Client: The target is Myotubularin-related protein 9.

Target sequence: MEFAELIKTPRVDGVVLHRPFLPTVEGTLCLTGHHLILSSRQDNTEELWLLHSNIDSIEKRFVGSLGSIIVKCKDLRVIQLDIPGMDECLNIASSIEVKASAPDLHHDP

Starting minibinder: MSEEEKYYKKILEKIIKAFENGKLEILKDNPKLFKDSLDFFGDLYKAVIKLDNPELRRLFKKIKKHWYKFQSKYFFKNQ

Consultant: All structures and outcomes here are computed, so each verdict reflects a predicted interface rather than a measured affinity.

Client: What happens on changing the binder's phenylalanine 75 to isoleucine, in helix 4?

Consultant: The candidate is predicted to bind far worse. Phe75 lies against the target's loop residues Pro20 and Phe21, whereas with Ile75 the binder cannot be placed reliably. A flat aromatic side chain probably suits those two rings better than a short, branched one.

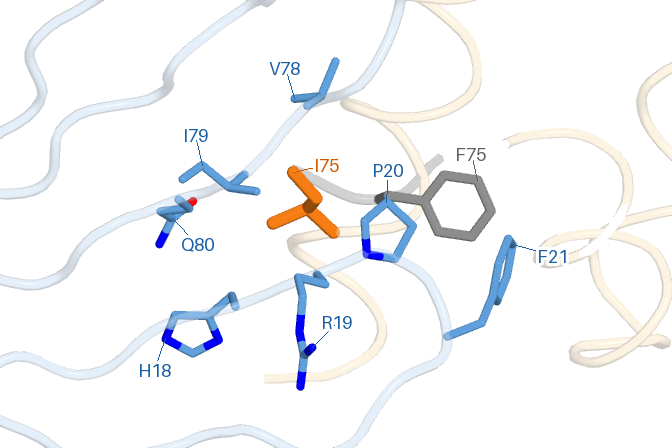
Phenylalanine 75 to isoleucine, with the old side chain gray, the new one orange, and target residues including Pro20 and Phe21 blue. These views use one predicted model apiece and draw its polar contacts as dashes; some don't hold up in repeat predictions, and the text doesn't count them.

Client: What about leucine 38 to phenylalanine, in helix 3?

Consultant: Predicted affinity is lower. Leu38 rests on the target's Arg77, and phenylalanine also reaches Asp75 and Leu76. Binder Gln71 gains a hydrogen bond, but binder Phe41 loses target Leu76, and binder Tyr45 loses target Lys74 and Asp75. The larger ring seems to make its contacts at its neighbors' expense.

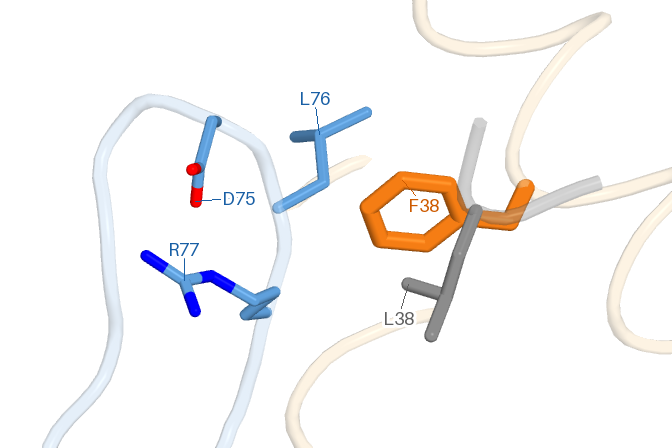
Leucine 38 to phenylalanine, beside target Asp75, Leu76 and Arg77.

Client: And asparagine 78 to glutamine, in the binder's tail?

Consultant: Predicted binding is about the same. Asn78 only grazes the target's Arg61, and the longer amide brushes Glu59 as well without settling against either. The parent sequence keeps asparagine.

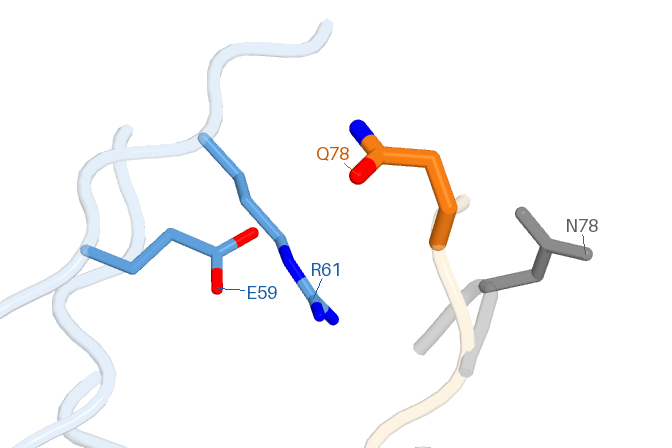
Asparagine 78 to glutamine, near target Glu59 and Arg61.

Client: How does aspartate 52 to glutamate fare, in a binder loop?

Consultant: The change is computed to be neutral and is not kept. Neither residue holds a lasting contact with the target, and the negative charge is preserved, so the extra length has little to act on.

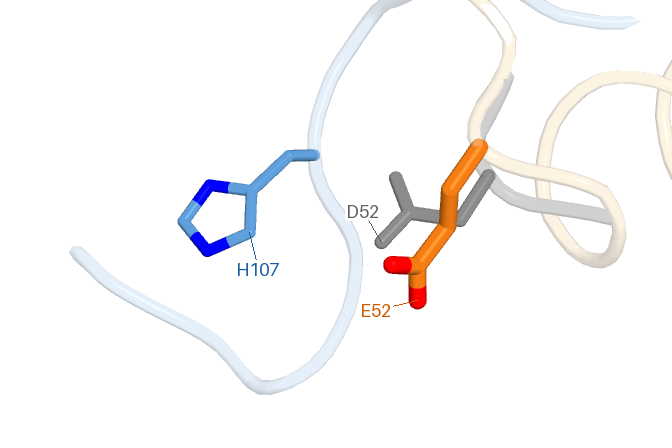
Aspartate 52 to glutamate, shown with target His107.

Client: What does proline 31 to tryptophan do in helix 3?

Consultant: It gives a poorer predicted binder. Pro31 sits against the target's Phe21, and tryptophan keeps that contact while adding Leu22. The contacts alone don't explain the decline, though a compact, rigid proline may fit beside this loop more easily than a bulky indole.

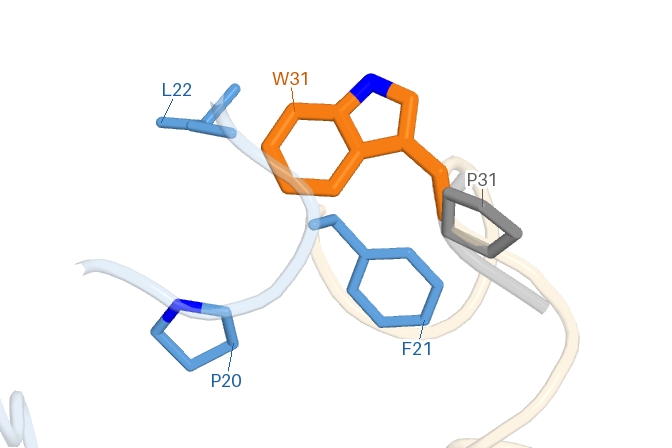
Proline 31 to tryptophan, beside target Pro20, Phe21 and Leu22.

Client: What about lysine 77 to methionine, in the tail?

Consultant: The candidate is level with the parent sequence by the score, and lysine stays. Lys77 skims the target's Arg61, while Met77 hydrogen-bonds to it through its own backbone. Neither that bond nor removing a positive charge near arginine brings a clear benefit.

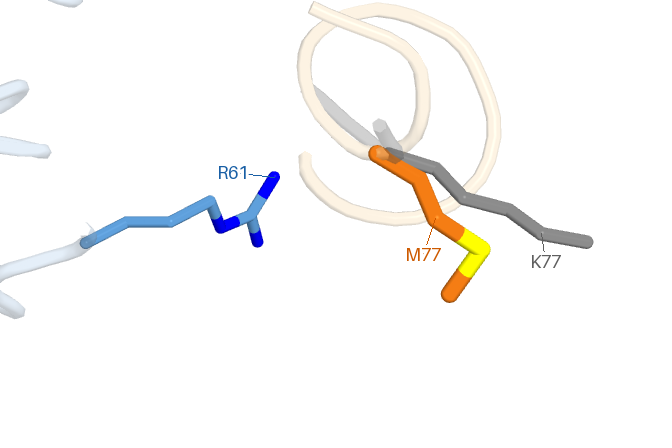
Lysine 77 to methionine, near target Arg61.

Client: And serine 72 to isoleucine, in helix 4?

Consultant: This is predicted to bind better and becomes the parent sequence. Ser72 hardly reaches the target's Arg61, whereas Ile72 nestles against Ile70 on a target strand. Binder Tyr68 also gains packing with target Cys73, and binder Gln71 adds a hydrogen bond to the backbone of target Val78. Covering a hydrophobic strand residue with a hydrophobic side chain is a likely source of the gain.

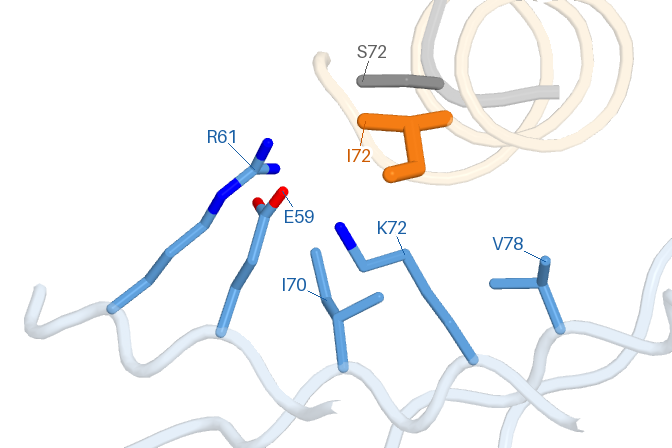
Serine 72 to isoleucine, with target residues including Arg61, Ile70 and Val78.

Client: With Ile72 in place, what does asparagine 78 to glutamine do?

Consultant: Predicted affinity is essentially unchanged. Asn78 has no stable target contact in this parent sequence, and glutamine reaches far enough to lean on the target's Arg61. That contact in the tail apparently adds little, so the change is left out.

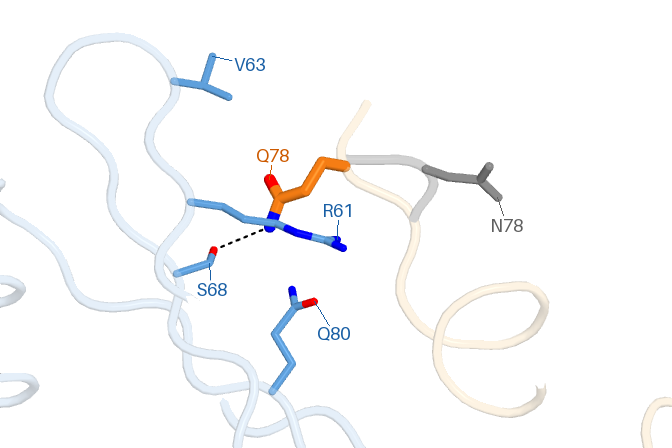
Asparagine 78 to glutamine, near target Arg61, Val63, Ser68 and Gln80.

Client: How about phenylalanine 34 to isoleucine, in helix 3?

Consultant: That is computed to be strongly unfavorable. Phe34 spans the target's Pro20 and Phe21, while isoleucine meets only Phe21. The side chain is still hydrophobic, so the cost probably comes from its shorter reach and different shape.

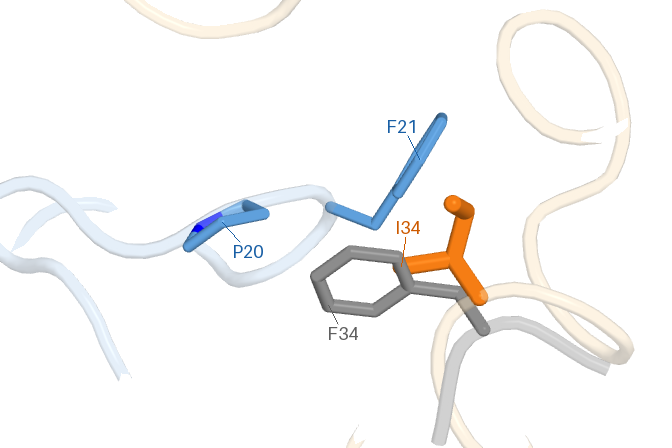
Phenylalanine 34 to isoleucine, beside target Pro20 and Phe21.

Client: What comes of tyrosine 68 to tryptophan, in helix 4?

Consultant: The candidate is inferior by the score. Tyr68 lies among the target's Lys72, Cys73, Leu76 and Val78 and hydrogen-bonds to the Cys73 backbone. Tryptophan retains all of this and adds target Asp56, while binder Ile72 picks up target Lys72. However, binder Lys64 stops packing against Asp56. The larger ring may crowd a site that tyrosine already fills, though the contacts leave the cause uncertain.

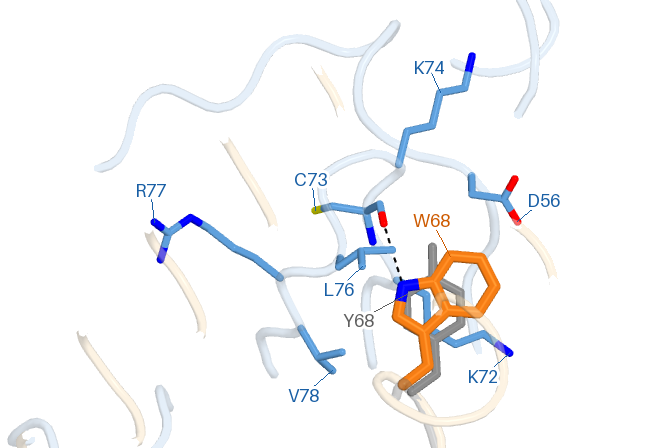
Tyrosine 68 to tryptophan, among target residues including Asp56, Lys72, Cys73, Leu76 and Val78.

Client: And phenylalanine 34 to leucine?

Consultant: It is predicted to bind worse, though the drop is smaller than with isoleucine. Like phenylalanine, leucine touches both Pro20 and Phe21 of the target, and binder Ile49 gains a contact with target Pro109. Reaching both loop residues may soften the loss, but neither aliphatic replacement appears to match the broad face of an aromatic ring.

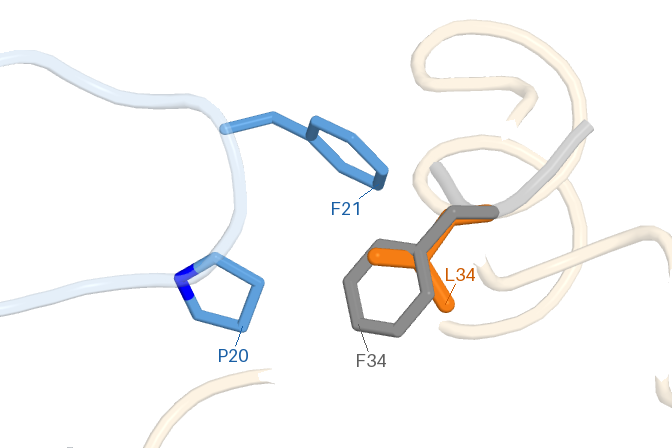
Phenylalanine 34 to leucine, beside target Pro20 and Phe21.

Client: How does phenylalanine 75 to isoleucine fare in the parent sequence carrying Ile72?

Consultant: Predicted affinity is far lower. Ile75 keeps the target's Pro20 but lets go of Phe21, and the backbone of binder Phe76 loses its hydrogen bond to target Arg61. The ring at 75 may both cover the target loop and help position the neighboring binder residue.

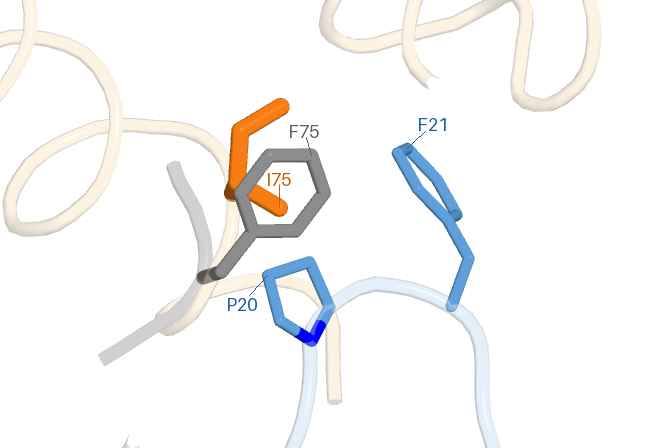
Phenylalanine 75 to isoleucine, with target Pro20 and Phe21.

Client: What about phenylalanine 76 to serine, just past helix 4?

Consultant: This is a much poorer predicted binder, and it sits differently on the target. Phe76 packs against target His18, Pro20, Val78, Ile79 and Gln80, with its backbone bonded to Arg61. Serine instead hydrogen-bonds through its backbone to target His18 and also bonds to the backbone of target Leu22.

In the shifted arrangement, binder Lys28 and Phe70 replace Pro31 and Phe75 against target Phe21, binder Gln71 meets target Pro20, and binder Lys64 no longer packs against target Asp56. Phe76 looks like an anchor whose packing the new polar bonds cannot replace.

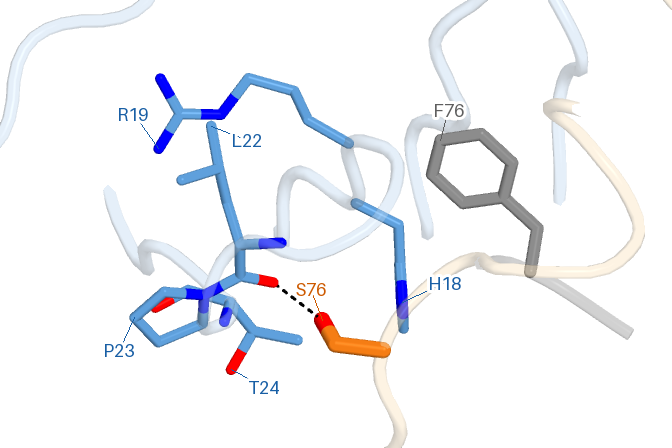
Phenylalanine 76 to serine, with the old binder laid onto the new pose, near target His18, Arg19, Leu22, Pro23 and Thr24.

Client: What happens with glutamine 71 to asparagine, in helix 4?

Consultant: The change is computed to be favorable and joins Ile72 in the parent sequence. Gln71 hydrogen-bonds to the backbones of target Leu76 and Val78, while the shorter asparagine gives up both bonds and keeps only the packing against Val78. Binder Leu38 gains target Leu76, but packing is lost between binder Lys64 and target Asp56, and between binder Tyr68 and target Cys73. These contacts don't readily explain the gain; perhaps a shorter side chain lets the helices settle more comfortably.

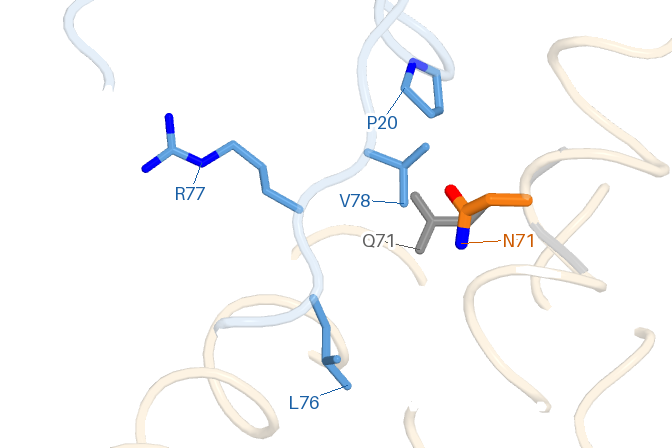
Glutamine 71 to asparagine, near target Pro20, Leu76, Arg77 and Val78.

Client: And tyrosine 45 to glutamine, in helix 3?

Consultant: It is predicted to bind about equally well, and tyrosine stays. Packing against the target's Lys74 and Asp75 gives way to a hydrogen bond with the Lys74 backbone. Binder Leu38 loses target Arg77, binder Phe41 loses target Leu76, and the salt bridge from binder Lys64 to target Asp56 disappears. The new bond may offset these losses, or they may matter little.

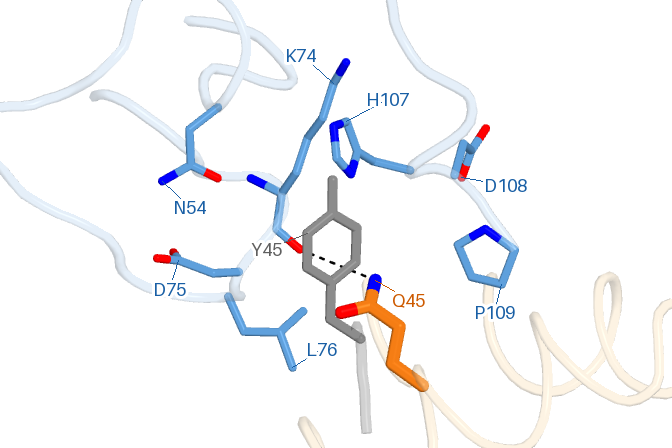
Tyrosine 45 to glutamine, with target residues including Lys74, Asp75 and Leu76.

Client: With both Asn71 and Ile72 present, what does phenylalanine 75 to isoleucine do?

Consultant: The candidate is inferior by the score, though less severely than in the earlier backgrounds. Ile75 now touches both Pro20 and Phe21 of the target, as Phe75 does. As at position 34, having the same partners apparently does not ensure an equally good fit.

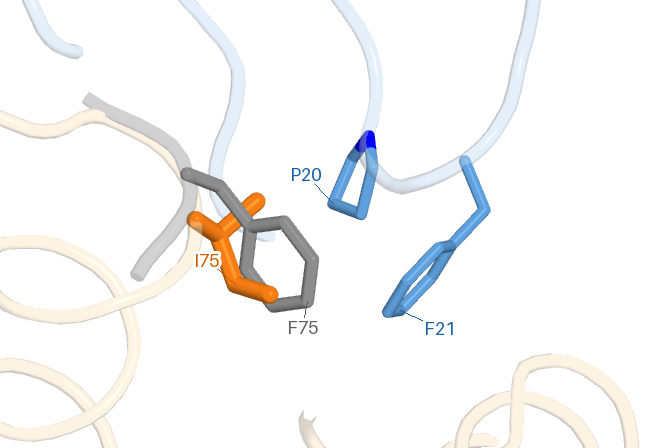
Phenylalanine 75 to isoleucine, next to target Pro20 and Phe21.

Client: What about tyrosine 74 to valine, also in helix 4?

Consultant: Predicted affinity barely moves, and the change is not adopted. Neither side chain makes a persistent contact with the target, which probably explains why this ring can be removed at so little cost.

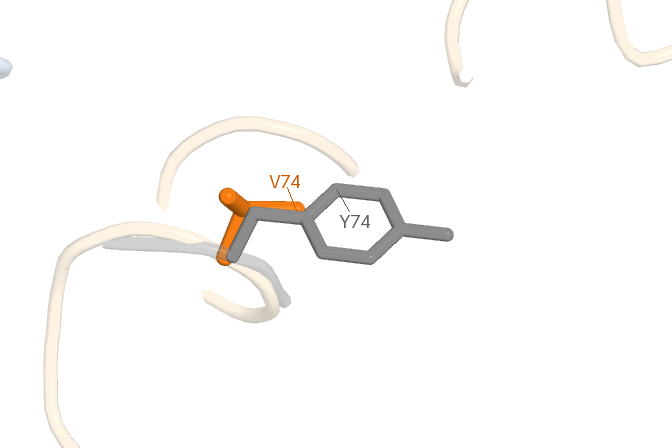
Tyrosine 74 to valine, with no target residue close enough to be drawn.

Client: Which design comes out best overall?

Consultant: The one carrying serine 72 to isoleucine and glutamine 71 to asparagine. It is predicted to bind far better than the starting design, and its interface is modelled with confidence.

Its sequence is: MSEEEKYYKKILEKIIKAFENGKLEILKDNPKLFKDSLDFFGDLYKAVIKLDNPELRRLFKKIKKHWYKFNIKYFFKNQ

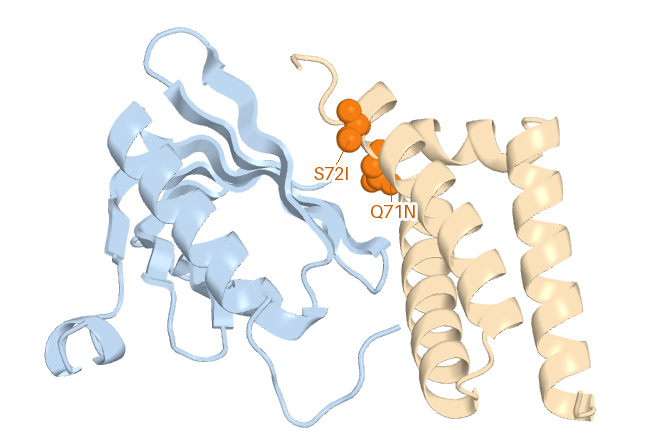
The whole final complex, with the target pale blue, the binder pale orange, and the changed side chains Asn71 and Ile72 as orange spheres.

Client: So what does this target want from a binder?

Consultant: The predictions favor phenylalanine at binder positions 34 and 75, against the target's Pro20 and Phe21, and at 76, where that loop lies beside the strand bearing Val78 to Gln80. In the best model, binder Leu38, Phe41, Phe60, Lys64, Trp67 and Tyr68 surround target Leu76. Trp67 and Tyr68 also hydrogen-bond to the target backbone, and Lys64 pairs with target Asp56.

They also favor the shorter amide, asparagine, at 71 and hydrophobic isoleucine at 72. Asn71 is seen only alongside Ile72, and the packing of Ile72 against target Ile70 is not among the final model's main contacts, so the reasons remain tentative.

The changes at binder positions 45, 52, 74, 77 and 78 make little predicted difference. What the predictions advise against is trading the rings at 34, 75 and 76 for smaller side chains, or adding bulk at 31, 38 and 68, even when the larger residue touches more of the target.